# Mutations in a minibinder against cAMP receptor protein

The target is the cAMP receptor protein from Stappiaceae.

Target sequence: MTIDAEVQALSRVPLFQGVEPSKLRLLAFISDRMEFQDGEHLCHQGDDGDSAFVVLSGEVAVFVDENEVARVGQYAIIGEIAILCDVPRTATLRSVGTTHILAISKDDFLKLIAEFPKVSLEIMRVLALRLEKTTRELAQARPAST

Starting binder sequence: MRRRRRRRRRRRRLRLVRAVLRDAARAYLFNGDSEALERFLDALEESDDDEEDAEEAVRAIRAVLKER

The two are predicted to dock like this:
Amino acid sequence: MTIDAEVQALSRVPLFQGVEPSKLRLLAFISDRMEFQDGEHLCHQGDDGDSAFVVLSGEVAVFVDENEVARVGQYAIIGEIAILCDVPRTATLRSVGTTHILAISKDDFLKLIAEFPKVSLEIMRVLALRLEKTTRELAQARPAST
Amino acid sequence: MRRRRRRRRRRRRLRLVRAVLRDAARAYLFNGDSEALERFLDALEESDDDEEDAEEAVRAIRAVLKER
Repeated sequence: MTIDAEVQALSRVPLFQGVEPSKLRLLAFISDRMEFQDGEHLCHQGDDGDSAFVVLSGEVAVFVDENEVARVGQYAIIGEIAILCDVPRTATLRSVGTTHILAISKDDFLKLIAEFPKVSLEIMRVLALRLEKTTRELAQARPAST
Repeated sequence: MRRRRRRRRRRRRLRLVRAVLRDAARAYLFNGDSEALERFLDALEESDDDEEDAEEAVRAIRAVLKER
């Protein structure tokens, strides 16, 4: 994949809206592009969290205590909790089909948040939406007893 | 026989150059400081190394610096 194709893919990621193309080139250059086959693991719950992941194509299944709790697709950010909260990986992340990932180091991810306020706001929005979904699902699983 | 040593040494040099270039790119991306990239470009241009990787690096650095 050429650098221009990678910049175009990154420009479609909501996380990077408002980031100039020259800066997306720099981000792509400092980050690691990875390819995973079906069933391969990006990380395991309990591992050291040294990277955040952006799904460039494909799908990733999220497991907590061996239970699949979510799937995320193209342009999603995942694996950020371990970095933001400075804790071990809270989930196992497993590729579904062929998946292409941009792995952003912990230090680079934290600097990205500090230097680009729109990135920080988008992460907050993603986390808020995920929390709202989980809260709704919890309410449905525990209906009011009489 | 001696060609294997040259190839191994070249690969080690390329990995070091990439690491240095990544650090320079971070300084520009996060701090707006293009000085290290500019020095790296000057060093590449003064080198007699006309390999495809060096020329490609020069073009990439110039493209990034042009947009500041």

All structures and binding effects described here are computed predictions, and none has been measured.

## F30Q

Should the binder carry F30Q, its predicted affinity for the target falls sharply. In the parent, meaning the best design so far, Phe30 on helix 1 rests against target Ile30, Asp108, Lys111, Leu112 and Glu115. With glutamine there, the model cannot place the binder reliably. A smaller, polar amide probably cannot replace an aromatic ring against two aliphatic residues and the carbon stems of their charged neighbours. The starting design remains the parent.

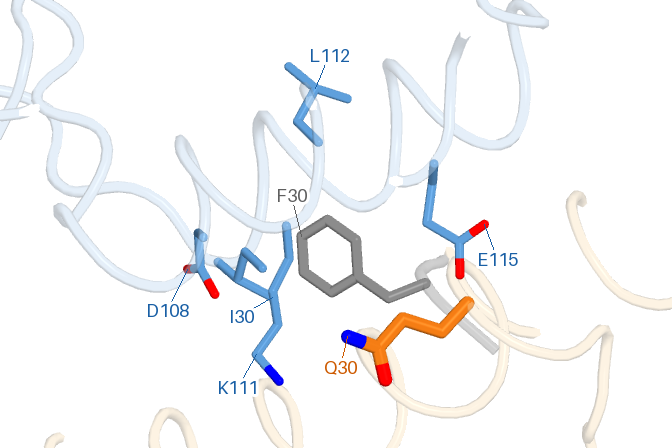
Binder mutation F30Q, with the old side chain in gray, the new one in orange, and target Ile30, Asp108, Lys111, Leu112 and Glu115 in blue. The close-ups each come from a single predicted structure, whose polar contacts are dashed; some don't hold up in repeat predictions, and the text doesn't count them.

## L29F

There is reason to expect that L29F makes binding much weaker. Binder Leu29, on helix 1, nestles among target Lys23, Leu26, Leu27 and Phe116, while the phenylalanine candidate has no dependable bound arrangement. Both side chains are hydrophobic, so the likely problem is shape: a broad, rigid ring may not fit where leucine does. The mutation is dropped.

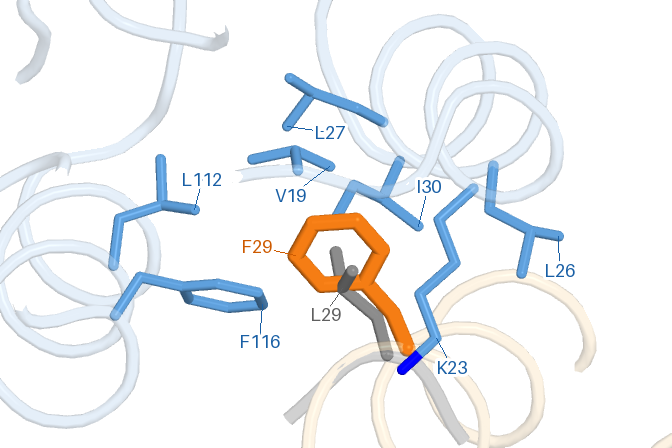
Binder mutation L29F among target Lys23, Leu26, Leu27, Ile30, Leu112 and Phe116.

## R22A and L29M

The likely effect of R22A with L29M is that predicted binding gets weaker. On helix 1 of the parent, Arg22 hydrogen-bonds to the backbone of target Phe29 and Ser31, lies against target Phe29 and Ile30, and forms a salt bridge with target Asp32. Alanine cannot supply those polar contacts, and methionine puts a more flexible chain in the hydrophobic site of binder Leu29. The candidate's placement is too uncertain to show new contacts, and neither mutation can be blamed alone. Neither is kept.

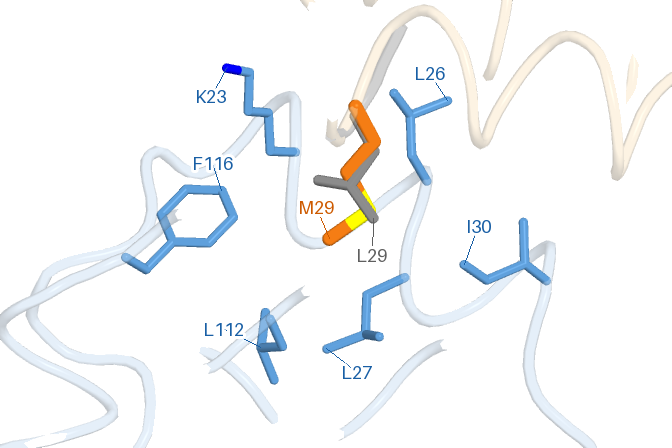
Binder mutation L29M beside target Lys23, Leu26, Leu27 and Phe116.

## A63K

With A63K in place, modelled binding is stronger than for the parent. Binder Ala63, on helix 3, has no consistent partner, whereas lysine reaches target Arg25 and lies against it. This brings two positive charges together, so direct attraction is not the explanation.

Other contacts along the helix also change. Binder Ala57 and Ile61 now meet target Phe29, and binder Ala60 meets target Ile3, while binder Glu67 loses its packing against target Ser22 and its hydrogen bond to that residue's backbone. The added nonpolar contact may outweigh both these losses and the repulsion. This candidate becomes the parent.

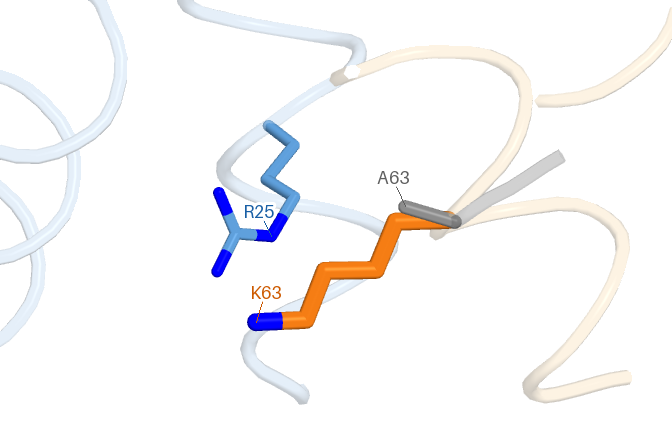
Binder mutation A63K next to target Arg25.

## Y28V

Predicted affinity for the Y28V candidate goes down. Binder Tyr28, on helix 1, leans on target Leu26. Valine still touches that residue, but elsewhere binder Ala60 loses contact with target Ile3. A short, beta-branched side chain probably covers the leucine less well than the tyrosine ring does, and it is also a poor helix former. Tyr28 stays in the binder.

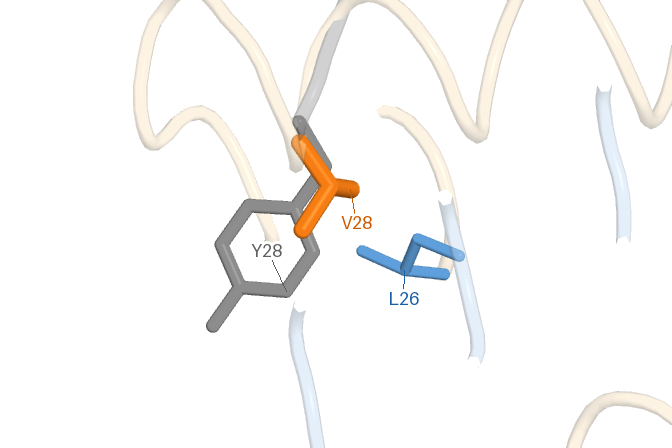
Binder mutation Y28V next to target Leu26.

## R18Y and E56D

Should the binder carry R18Y and E56D, its affinity is predicted to rise. On helix 1, binder Arg18 only grazes target Phe29, while tyrosine settles against it. On helix 3, binder Glu56 brushes target Thr2 and Ile3, and the shorter aspartate makes no lasting contact. Binder Arg22 also gives up its hydrogen bond to the backbone of target Ser31 and its salt bridge with target Asp32.

Contact between the two aromatic rings is a plausible source of the gain, although neither mutation is tested alone. Both pass into the new parent.

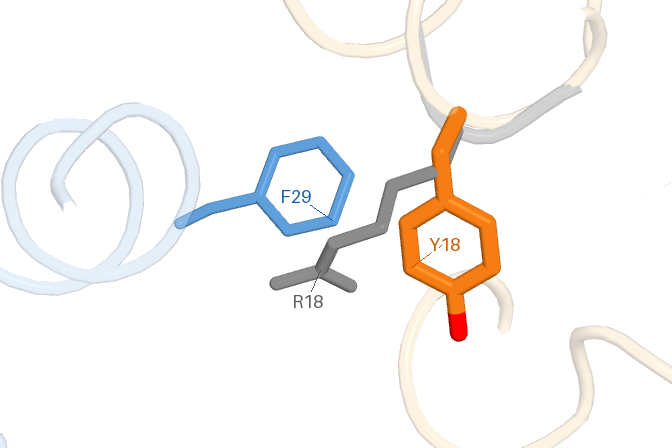
Binder mutation R18Y beside target Phe29.

## Y28H

Y28H is expected to make binding much weaker. In the current parent, Tyr28 contacts target Leu26, and its backbone hydrogen-bonds to target Lys23. The histidine candidate yields no trustworthy complex. Histidine keeps a ring but is smaller and more polar. Taken with the valine result, this suggests that the position needs a large, mostly nonpolar face. The parent is unchanged.

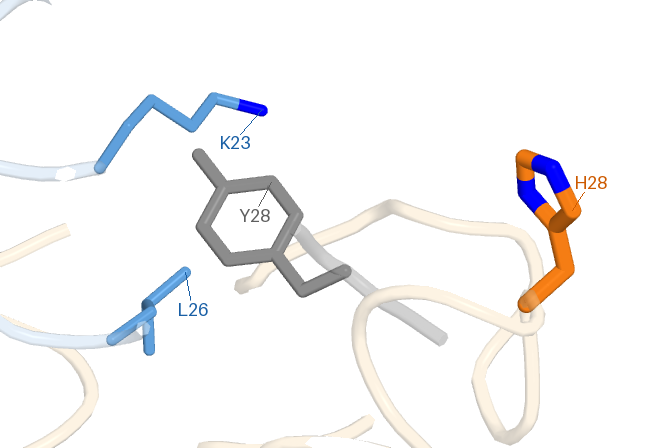
Binder mutation Y28H, overlaid on the parent's pose, with target Lys23 and Leu26.

## I61M

The predicted effect of I61M is that binding gets stronger. Binder Ile61, on helix 3, touches target Phe29. Methionine keeps that contact and adds target Leu26. Its longer, unbranched chain can probably bend to cover both hydrophobic residues, which the compact isoleucine does not. The mutation is carried forward.

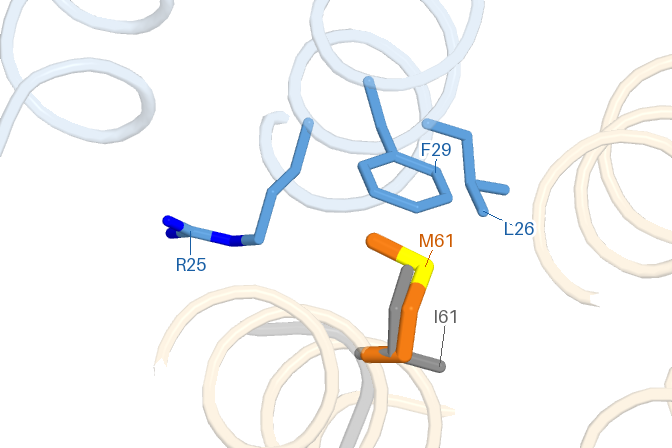
Binder mutation I61M with target Arg25, Leu26 and Phe29.

## R4S and A60S

With R4S and A60S in place, computed binding is about the same as for the parent. Binder position 4, early in helix 1, has no persistent target contact as either arginine or serine. On helix 3, binder Ala60 only skims target Ile3 and Arg25, and serine adds a hydrogen bond to that arginine. Such a bond at the edge of an interface may do little more than replace one with water. Neither mutation is adopted.

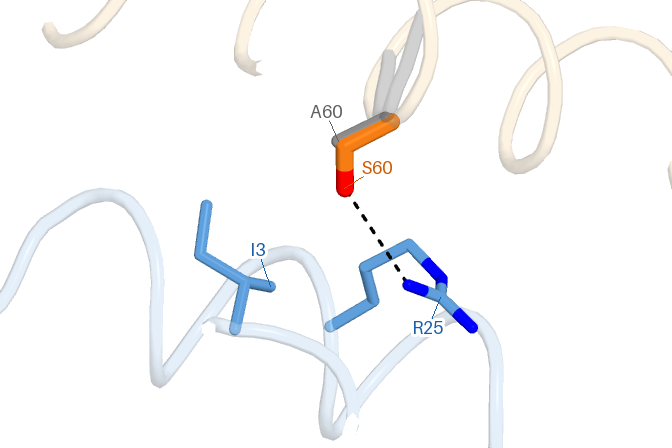
Binder mutation A60S near target Ile3 and Arg25.

## A60S

Given A60S alone, predicted binding stays level. Here binder Ser60 makes only glancing contact with target Ile3 and Arg25, just as alanine does. The hydrogen bond of the previous candidate does not reappear, which suggests that it is marginal. Either small side chain seems acceptable, and the parent keeps alanine.

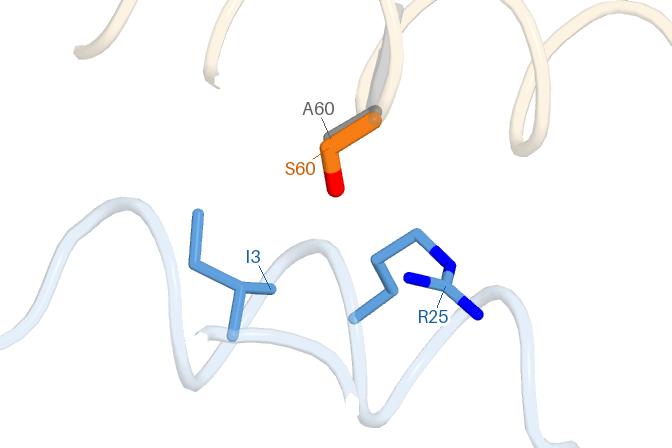
The single binder mutation A60S with target Ile3 and Arg25.

## R22A and L29M on the current parent

Predicted affinity goes down when R22A and L29M are made in the current parent. This time the new contacts can be read. Binder Ala22 lacks the arginine's hydrogen bond to the backbone of target Phe29 and scarcely reaches target Phe29 and Ile30. Binder Met29 still lies against target Leu26, Leu27 and Phe116, but its packing against target Lys23 gives way to a backbone hydrogen bond.

The loss looks greater at binder position 22, though the pairing leaves each mutation's share unknown. Both are discarded.

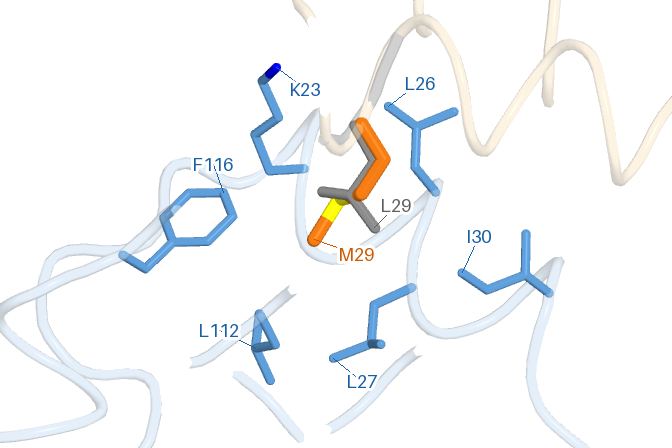
Binder mutation L29M among target Lys23, Leu26, Leu27, Ile30, Leu112 and Phe116.

## A25V

Should the binder carry A25V, its modelled affinity falls steeply. Binder Ala25, on helix 1, sits against target Phe29, and valine also touches target Leu26 and Ile30. Helix 3, however, loses contacts: binder Ala57 leaves target Phe29, binder Met61 leaves target Leu26, and the charge of binder Lys63 is no longer close to target Arg25.

The two extra methyl groups probably act as a wedge that holds helix 3 away, so more contact at one residue can mean a poorer fit overall. Alanine is retained.

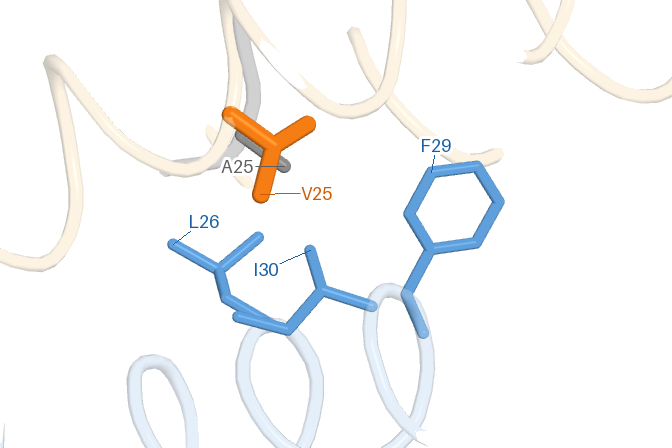
Binder mutation A25V with target Leu26, Phe29 and Ile30.

## M61I and K63I

There is reason to expect that M61I with K63I makes binding far weaker. Binder Met61 covers target Leu26 and Phe29, whereas isoleucine here only grazes Leu26. Binder Ile63 still rests on target Arg25 and removes the pairing of like charges, but this does not rescue the candidate.

Reversing the favorable I61M mutation probably accounts for part of the drop, while the contribution of K63I is not isolated. The parent keeps Met61 and Lys63.

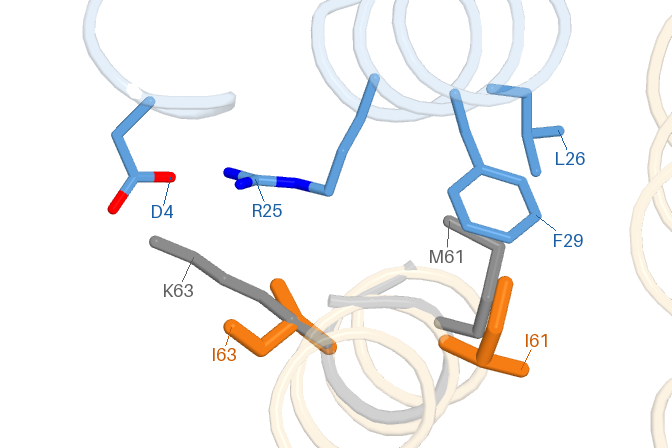
Binder mutations M61I and K63I with target Asp4, Arg25, Leu26 and Phe29.

## R26N and K63E

The expected effect of R26N with K63E is that binding gets much weaker. Binder Arg26, on helix 1, lies along target Ile30 and Asp108 and forms a salt bridge with the aspartate. Asparagine trades these contacts for hydrogen bonds to target Asp108 and Lys111. Binder Glu63 might seem a natural partner for target Arg25, but it loses the lysine's contact there and sits near the negative charge of target Asp4.

Elsewhere, binder Phe30 gains contact with target Phe116, and binder Arg22 loses its hydrogen bond to the target backbone. The missing salt bridge and the new repulsion could both contribute. Neither mutation is kept.

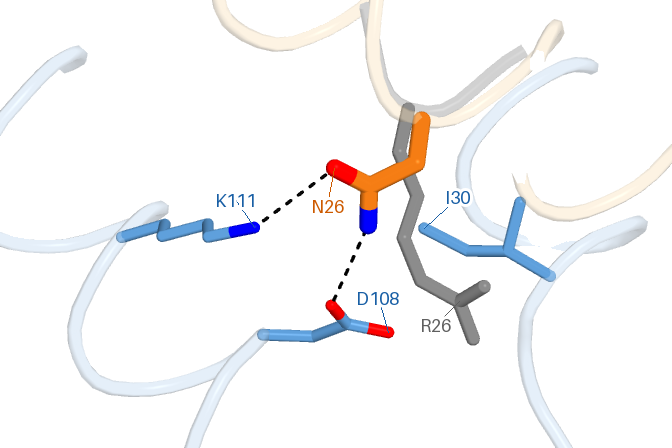
Binder mutation R26N beside target Ile30, Asp108 and Lys111.

## R5G

With R5G in place, predicted binding is roughly equal to the parent's. Binder position 5 lies near the start of helix 1, and neither arginine nor glycine engages the target consistently. Glycine tends to loosen helices, but any fraying here is probably too remote to affect the interface. The parent stands.

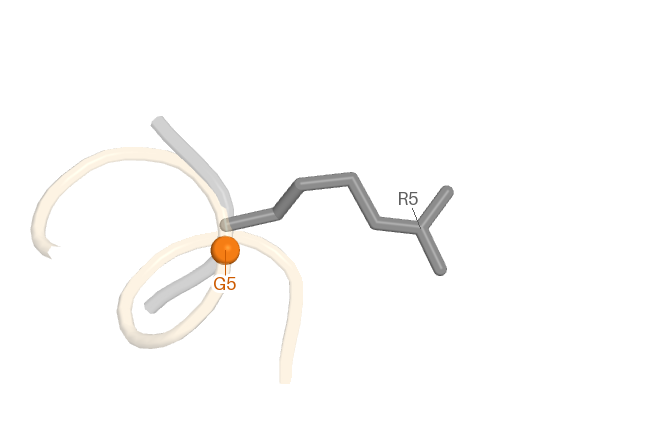
Binder mutation R5G, with no target residue near enough to be drawn.

## L21F and F30Q

Given L21F and F30Q, computed binding drops sharply. On helix 1 of the parent, Leu21 touches target Phe29, and Phe30 occupies the patch around target Ile30 and Leu112. The candidate cannot be positioned on the target with confidence. F30Q alone has a similarly large effect in the starting design and may be sufficient here, so little can be learned about L21F. Both are dropped.

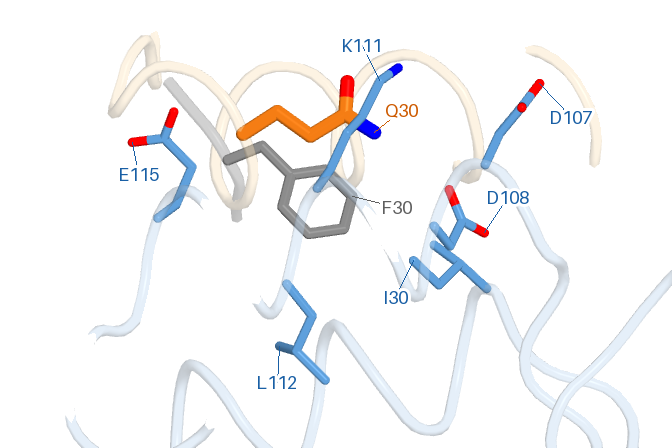
Binder mutation F30Q, overlaid on the parent's pose, with target Ile30, Asp108, Lys111, Leu112 and Glu115.

## A25V and V64F

Predicted affinity for the candidate with A25V and V64F goes far down. Binder Val25 again touches target Leu26, Phe29 and Ile30. On helix 3, binder Val64 rests against target Arg25 and Leu26, but the larger phenylalanine finds no stable contact. Binder Ala57 separates from target Phe29, and binder Lys63 from target Arg25.

A restored salt bridge from binder Arg22 to target Asp32 and a new contact from binder Phe30 to target Phe116 do not compensate. Helix 3 again appears displaced, and since A25V is very costly alone, the share of V64F is uncertain. The parent is retained.

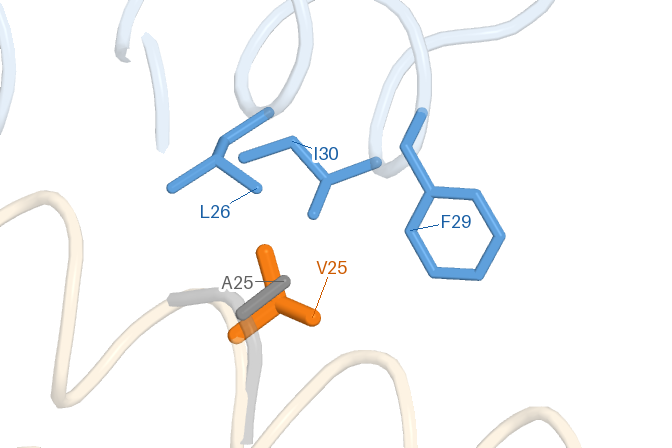
Binder mutation A25V beside target Leu26, Phe29 and Ile30.

## The design with R18Y, E56D, I61M and A63K

The best design overall carries R18Y, E56D, I61M and A63K. It is predicted to bind far better than the starting design, and its interface is modelled with confidence.

Final binder sequence: MRRRRRRRRRRRRLRLVYAVLRDAARAYLFNGDSEALERFLDALEESDDDEEDAEDAVRAMRKVLKER

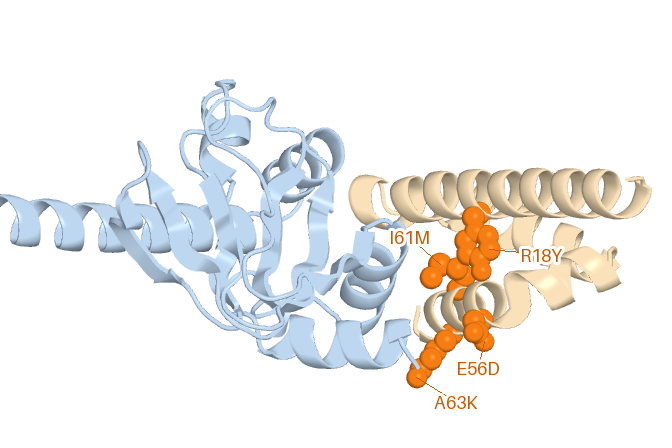
The whole final complex, with the target in pale blue, the binder in pale orange, and the side chains changed by R18Y, E56D, I61M and A63K as orange spheres.

## What this target wants from a binder

The predictions favor two binder helices closing together over the hydrophobic target residues Leu26, Phe29 and Ile30. On binder helix 1, they favor a large tyrosine face at position 28, leucine at 29 and a nonpolar aromatic ring at 30, with a small alanine at 25. Binder Tyr18 and Leu21 add cover for target Phe29. Arginines at binder positions 22 and 26 combine packing with a hydrogen bond to the target backbone and a salt bridge to target Asp108, respectively. The evidence for these last four binder positions comes from contacts and paired mutations only.

On binder helix 3, the predictions favor a flexible methionine at 61, spanning target Leu26 and Phe29, and a long lysine at 63, despite the nearby target Arg25. Binder Ala57 and Val64 complete this nonpolar face. Binder positions 4, 5 and 60 tolerate the substitutions tried, with no predicted benefit.

The modelled results argue against extra bulk at binder positions 25 and 29, and against smaller or more polar side chains at 28 and 30. Less directly, they argue against shortening the two interface arginines or placing an acidic residue near target Asp4. They favor a new contact when both helices stay seated on the target.